Side-chain changes in a minibinder against a glycosyltransferase 2-like protein

The target is a bacterial protein containing a glycosyltransferase 2-like domain, and the sequence used here may be only one domain of it. The site is a largely helical surface where hydrophobic side chains lie among arginines and histidines, bordered by loops.

Target sequence: MVKLSVVVITRNEALNIDAALKSVSWADEIVVVDCGSTDDTTKLARRHTKRVSHRKWRGYGSQKDYATQIASNNWVLSLDADEQISTELANEIQTLLSDTPPYDGYRIPRTTRYLDRWIRTTDWYPDYQLRLYDRRVASWNRKAVHESVCVTGLVGQLRHAIRHYPYPDLSSHLSTIDRYTTLAATEWFEQGRRVGVLDLVLHPLVAFLRNYLLRLGCAQGIPGLIVSLMNAYYVFLKHAKLWEQRKQRKT

Starting binder, 68 residues: MSLRERLRVALRLYRAVAPRLTRAERAERSPAERRRDFRRFLRRARRRIGPRELPLAILFYVLANQPD

Modelled complex:
Amino acid sequence: MVKLSVVVITRNEALNIDAALKSVSWADEIVVVDCGSTDDTTKLARRHTKRVSHRKWRGYGSQKDYATQIASNNWVLSLDADEQISTELANEIQTLLSDTPPYDGYRIPRTTRYLDRWIRTTDWYPDYQLRLYDRRVASWNRKAVHESVCVTGLVGQLRHAIRHYPYPDLSSHLSTIDRYTTLAATEWFEQGRRVGVLDLVLHPLVAFLRNYLLRLGCAQGIPGLIVSLMNAYYVFLKHAKLWEQRKQRKT
Amino acid sequence: MSLRERLRVALRLYRAVAPRLTRAERAERSPAERRRDFRRFLRRARRRIGPRELPLAILFYVLANQPD
């Protein structure tokens, strides 16, 4: 029997944190690292675990790495505060950990709840996340965005998906697109990346065709169409913000 | 055969041959790796996909593997 620590980083997730922590009540330990919630997040978290600590925000990768380090057990499951582990995935993990796991880390598919549908198409699925790992051979990179864990050993894959609840409505999705495209464009600008008119047109068109046709977004009705358009809009806005930054900061 | 039917056939044949990279793996491929992966795909596709469907299968590959 391999003991498991579940680690959750959070800020202002009062609407999500209770369901997230309930979904991992079967774990041997739950550790919550808060980075300055002003709502009931930490109060709700303490209903599930005594291990609730505070740490100043230093980036997604840094926070997840810290949460992993303070866990009591070598095997760690990293769960975001807006995610839930299904009964099927919980059973799969417990069966895996009933003996010595054959791999040192595991990628888990993730499905997103969007407009009252589970998205199982587009670039959004299977969206594999390396979230279950032996911390002795794993570490989180310290990137500001696109954080990931690196496992030096063998990596396997699980069947059942993490359930992700990032966007209660379209306005929240657009707000996230705005924030992330600014961060991505700034990173591109600092790398010296250039942009032209064809980039503004062709990259979004390709992203739409990939998501809607090739990745079968068309099979998921109006939500699949909207996802595909939003993915194209993200790509457009990222390039457009790069163009804007380069025009304003000529050197 | 209708355009829709041609697209469905080409997509099915493409999926039988295509690599299954994750979104992250696709984004992190170097130009040299992209060229090598494309040549491998093309060799496999030319053996398994007829000349009528091959241009669409190549288009699908480009769409699937173009960096954002």

All structures and binding effects described here come from computation, not from measurement. In the starting model, the binder's fourth helix rests on target Val206, Leu209 and Leu214, and its tail reaches target His203, Arg210 and His239. Its first helix meets target Leu214 and Leu216, while its second lies by target Asp123. Each step mutates the baseline, meaning the best design so far, and is compared with it.

1. Binder phenylalanine 60, which sits in the fourth helix against target Leu214, is changed to methionine. The mutation is predicted to be tolerated, with no clear gain, so the baseline stays. Met60 still touches Leu214, although the backbone of binder Leu63 loses its hydrogen bond to target Arg210. A flexible hydrophobic chain can apparently stand in for the ring.

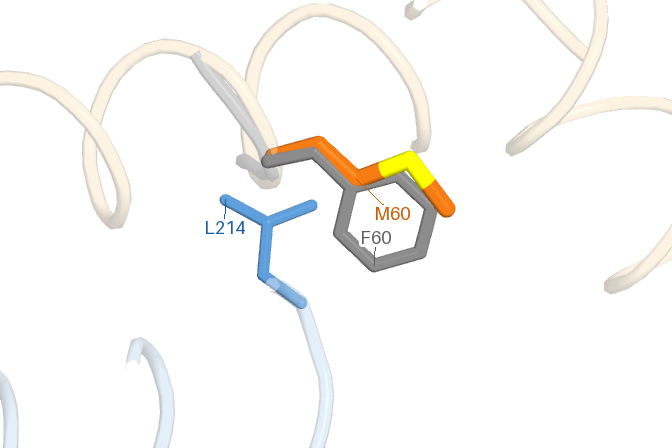
Binder phenylalanine 60 to methionine beside target Leu214, with the old side chain gray, the new one orange and the target blue. Throughout, dashed lines are the polar contacts of just the one model drawn; the discussion ignores those that don't recur across predictions.

2. The binder's last residue is changed, aspartate 68 to glutamine. Asp68 forms a salt bridge with target Arg210, touches Val235 and makes backbone hydrogen bonds to His203 and His239, though it lies near the target's like-charged Asp123. The mutation is predicted to weaken binding and is dropped. The variant cannot be placed reliably on the target, and one plausible cause is that a neutral amide gives up the salt bridge without compensation.

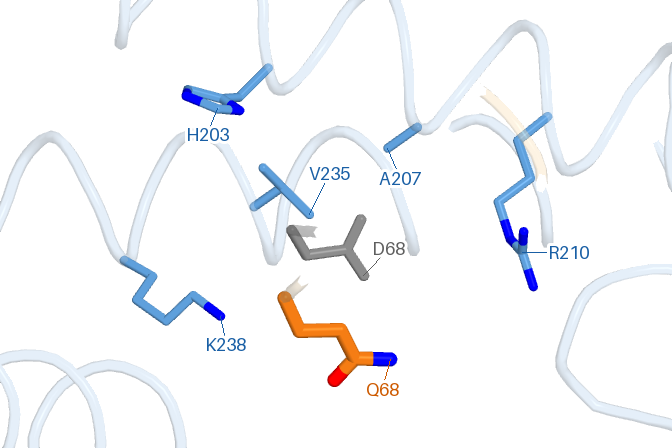
Binder aspartate 68 to glutamine, with target His203, Arg210 and Val235.

3. This step changes binder phenylalanine 60 to tyrosine, adding a hydroxyl to the ring that meets target Leu214. The predicted effect is neutral, and Phe60 stays. Tyr60 keeps the same contact, which suggests that the hydroxyl fits but adds little.

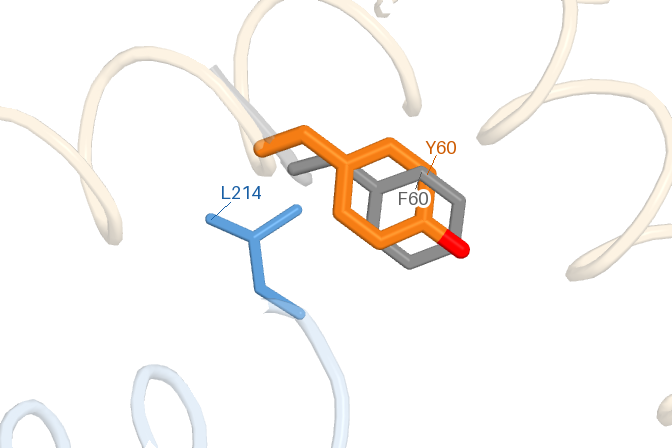
Binder phenylalanine 60 to tyrosine, next to target Leu214.

4. Two binder mutations come together: tyrosine 14 to tryptophan in the first helix, and glutamine 66 to serine in the tail. Tyr14 lies against target Leu214, and Gln66 against target Val206. The pair is expected to hurt, and neither is kept. No dependable model of the complex emerges, so the cost could come from the bulkier ring, the shorter tail residue or both.

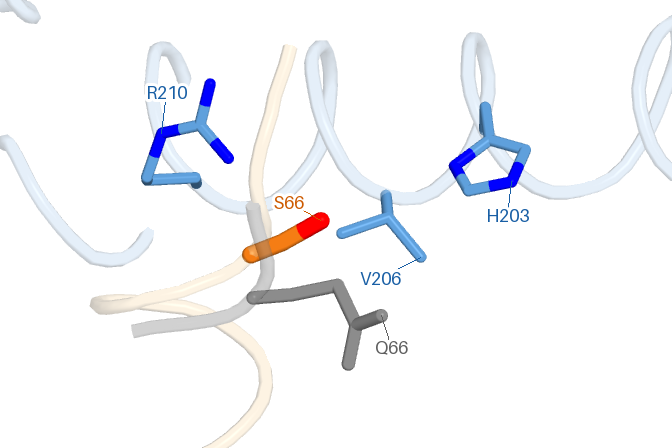
Binder glutamine 66 to serine, with target His203, Val206 and Arg210.

5. In the fourth helix, binder leucine 63 is changed to glutamate. The leucine nestles against target Val206 and Leu209, and its backbone hydrogen-bonds to target Arg210. This variant is predicted to bind more weakly and is set aside. Its position on the target is uncertain, but burying a carboxylate against hydrophobic side chains would probably cost it favorable interactions with water.

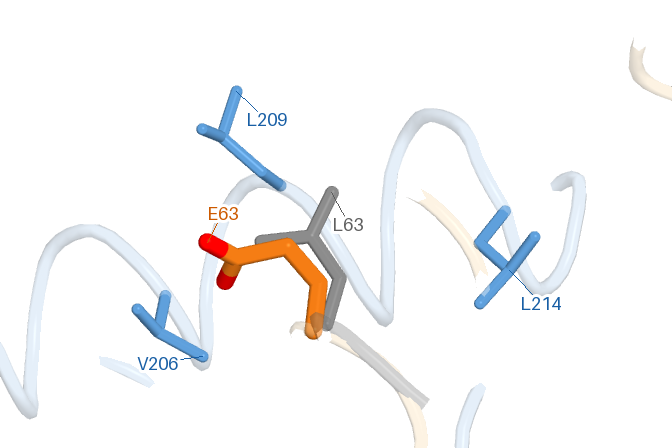
Binder leucine 63 to glutamate, laid onto the baseline's pose beside target Val206, Leu209 and Leu214.

6. Binder aspartate 68 to lysine reverses the charge that pairs with target Arg210. The predicted effect is negative, so Asp68 remains. There is no trustworthy pose to inspect, although repulsion between lysine and that arginine is a reasonable guess.

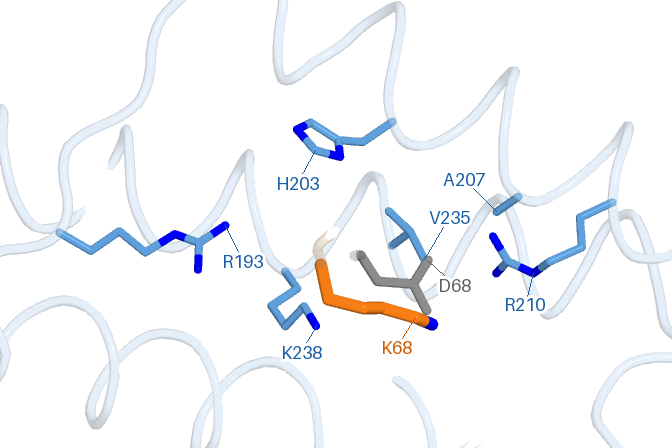
Binder aspartate 68 to lysine, overlaid on the baseline's pose with target Arg193, His203, Arg210 and Lys238.

7. Binder aspartate 68 to threonine puts a small, neutral, branched residue in place of the acid beside target Arg210 and Val235. The mutation is predicted to be damaging and is discarded. Again the binder's placement is unresolved. As with glutamine, a polar group alone seems not to make up for the salt bridge.

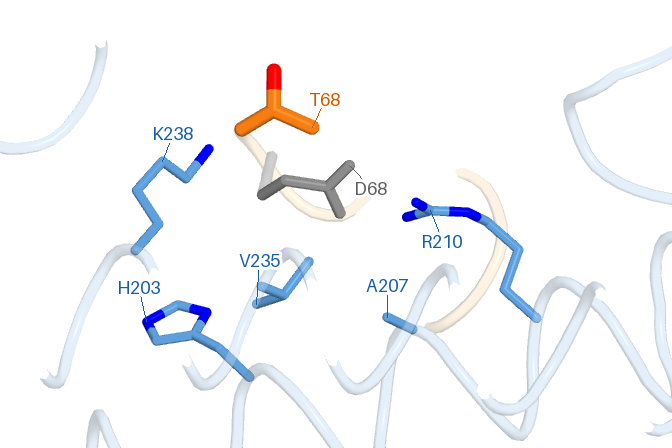
Binder aspartate 68 to threonine, among target His203, Ala207, Arg210 and Val235.

8. This step combines binder phenylalanine 60 to tyrosine, at the contact with target Leu214, and aspartate 68 to leucine, at the salt bridge with target Arg210. Together they are predicted to be tolerated, but they do not displace the baseline. The binder shifts: Leu68 meets target Ala207, and Tyr60 both touches Leu214 and hydrogen-bonds to its backbone. Binder Arg8 and Leu11 reach target Leu216, with Leu11 also touching Arg215, while binder Tyr14 leaves target Leu214 and binder Leu63 leaves target Val206. The new contacts may offset the missing salt bridge, though leucine 68 is not tested alone.

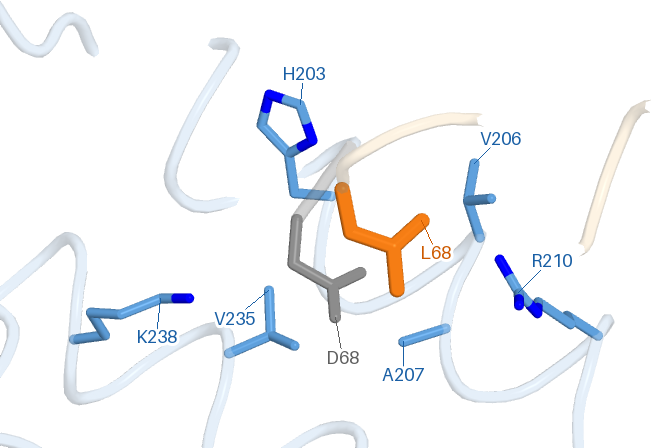
Binder aspartate 68 to leucine, with target Val206, Ala207, Arg210 and Val235.

9. Binder phenylalanine 60 to isoleucine replaces the ring on target Leu214 with a shorter, branched chain. Predicted binding is essentially unchanged, and so is the baseline. Ile60 only grazes Leu214, binder Tyr14 loses its contact with that leucine, and binder Asp68 loses its hydrogen bond to target His203. Close packing at position 60 therefore seems to matter little.

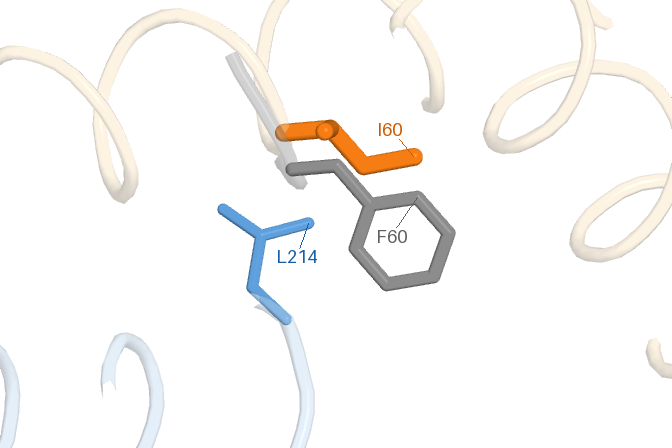
Binder phenylalanine 60 to isoleucine, beside target Leu214.

10. Binder leucine 63 to glycine removes the side chain that covers target Val206 and Leu209. Weaker binding is predicted, and the leucine stays. The model settles on no reliable arrangement. Glycine probably leaves this hydrophobic patch uncovered, and it may also loosen the helix.

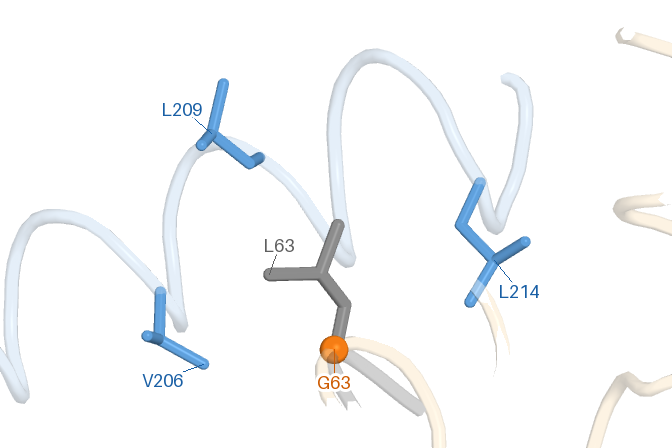
Binder leucine 63 to glycine, superimposed on the baseline's pose with target Val206, Leu209 and Leu214.

11. Binder arginine 23, which touches target Asp123 from early in the second helix, is changed to proline. The mutation is predicted to be advantageous, and this design becomes the baseline. Pro23 keeps the Asp123 contact. Binder Arg20, in the preceding loop, now hydrogen-bonds to the backbone of target Tyr125 and lies against target Arg215 despite their like charges, while binder Tyr14 leaves target Leu214. Proline restricts the backbone and often suits the start of a helix, so it may hold the neighboring loop in a useful position.

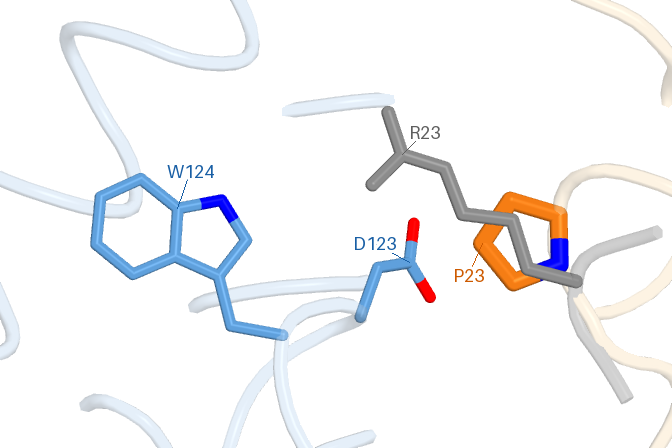
Binder arginine 23 to proline, with target Asp123 and Trp124.

12. Binder leucine 63 to glutamine puts a polar, uncharged side chain where leucine meets target Val206 and Leu209. The variant is predicted to bind far more weakly than the new baseline and is rejected. No convincing pose is found. Taken with glutamate and glycine, this suggests that the position needs hydrophobic bulk, and that avoiding a charge is not enough.

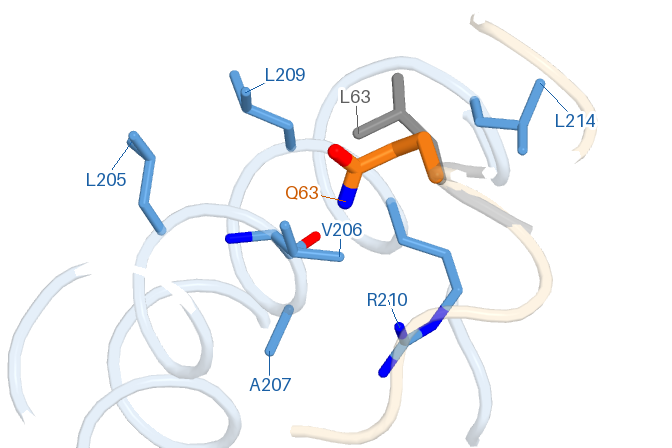
Binder leucine 63 to glutamine, laid onto the baseline's pose near target Val206, Leu209, Arg210 and Leu214.

13. Binder arginine 15 to tyrosine, in the first helix, is paired with leucine 63 to isoleucine. In the current baseline, Arg15 hydrogen-bonds to the backbone of target Leu214, and Leu63 still contacts target Val206, Leu209 and Arg210. The pair is predicted to strengthen binding, and both join Pro23 in the baseline. Tyr15 preserves the bond to Leu214. Ile63 packs against Leu209, Arg210 and Leu214, giving up Val206 and the backbone bond to Arg210, and the backbone of binder Leu21 gains a hydrogen bond to target Arg215. Isoleucine plausibly supplies the hydrophobic bulk in a different shape, but neither mutation can be credited alone.

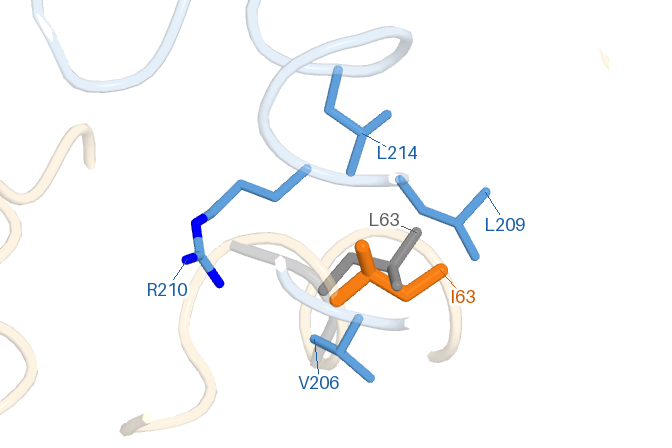
Binder leucine 63 to isoleucine, with target Val206, Leu209, Arg210 and Leu214.

14. Binder arginine 20 to tyrosine alters the loop residue that bonds to the backbone of target Tyr125 and sits against the like-charged target Arg215. The mutation is expected to hurt, so Arg20 is retained. Tyr20 touches target Pro126 and Arg215, but the Tyr125 bond is gone, as is the bond from binder Leu21 to Arg215. Binder Tyr15 gains packing with target Leu214 and Leu216, and binder Ile63 gains a backbone bond to target Arg210. Arginine's hydrogen bond may be worth more than these gains and the relief of charge repulsion.

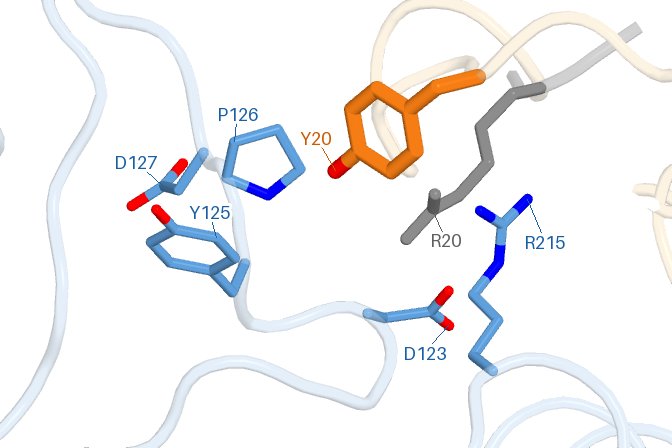
Binder arginine 20 to tyrosine, with target Tyr125, Pro126 and Arg215.

15. In the fourth helix, binder alanine 64 is changed to glycine. The alanine only brushes target Arg210, Leu214 and Arg215. The predicted effect is positive, and Gly64 enters the baseline. Its backbone hydrogen-bonds to Arg215, which also gains a bond from binder Tyr14 and loses the one from binder Leu21. The backbone of binder Ile63 now bonds to Arg210. Glycine usually destabilizes a helix, but removing the methyl group here may let the target's arginines approach the backbone.

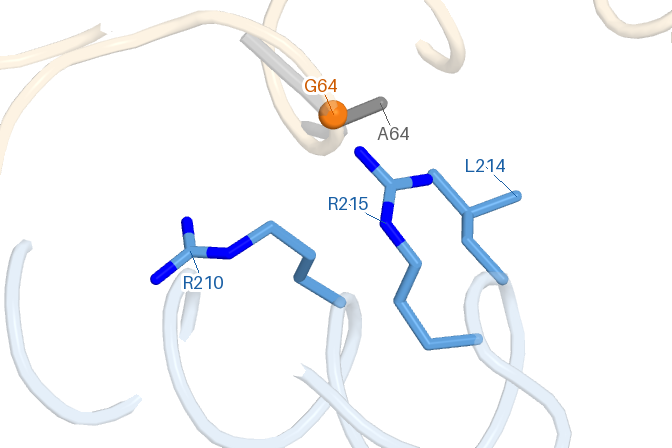
Binder alanine 64 to glycine, with target Arg210, Leu214 and Arg215.

The best design overall carries arginine 15 to tyrosine, arginine 23 to proline, leucine 63 to isoleucine and alanine 64 to glycine. It is predicted to bind far more tightly than the start, and its interface is modelled with confidence.

Final binder: MSLRERLRVALRLYYAVAPRLTPAERAERSPAERRRDFRRFLRRARRRIGPRELPLAILFYVIGNQPD

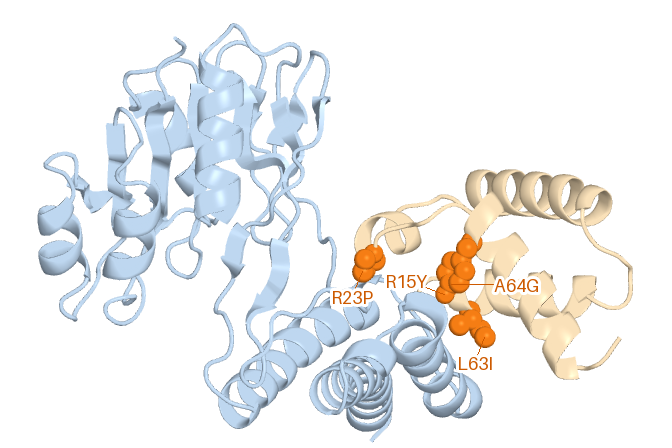
The whole final complex, with the target pale blue, the binder pale orange and the side chains that differ from the start as orange spheres.

For this target, the predictions favor a branched hydrophobic residue at binder position 63, against target Leu209 and its neighbors, followed by a glycine whose backbone can meet target Arg215. In the tail they favor Asp68, paired with target Arg210. Toward the target's loop at Asp123 and Tyr125, they favor binder Pro23 and Arg20. Binder Arg26 also forms a salt bridge with that aspartate, although its contribution is untested. Binder Tyr14, Tyr15 and Phe60 gather around target Leu214. Positions 14 and 15 are never varied alone, while position 60 accepts methionine, tyrosine or isoleucine with little predicted change.

The predictions disfavor glutamate, glutamine or glycine at binder position 63, tyrosine at 20, and Trp14 combined with Ser66. They also disfavor glutamine, threonine or lysine at 68, where the only tolerated replacement is leucine, accompanied by Tyr60 and a shifted pose.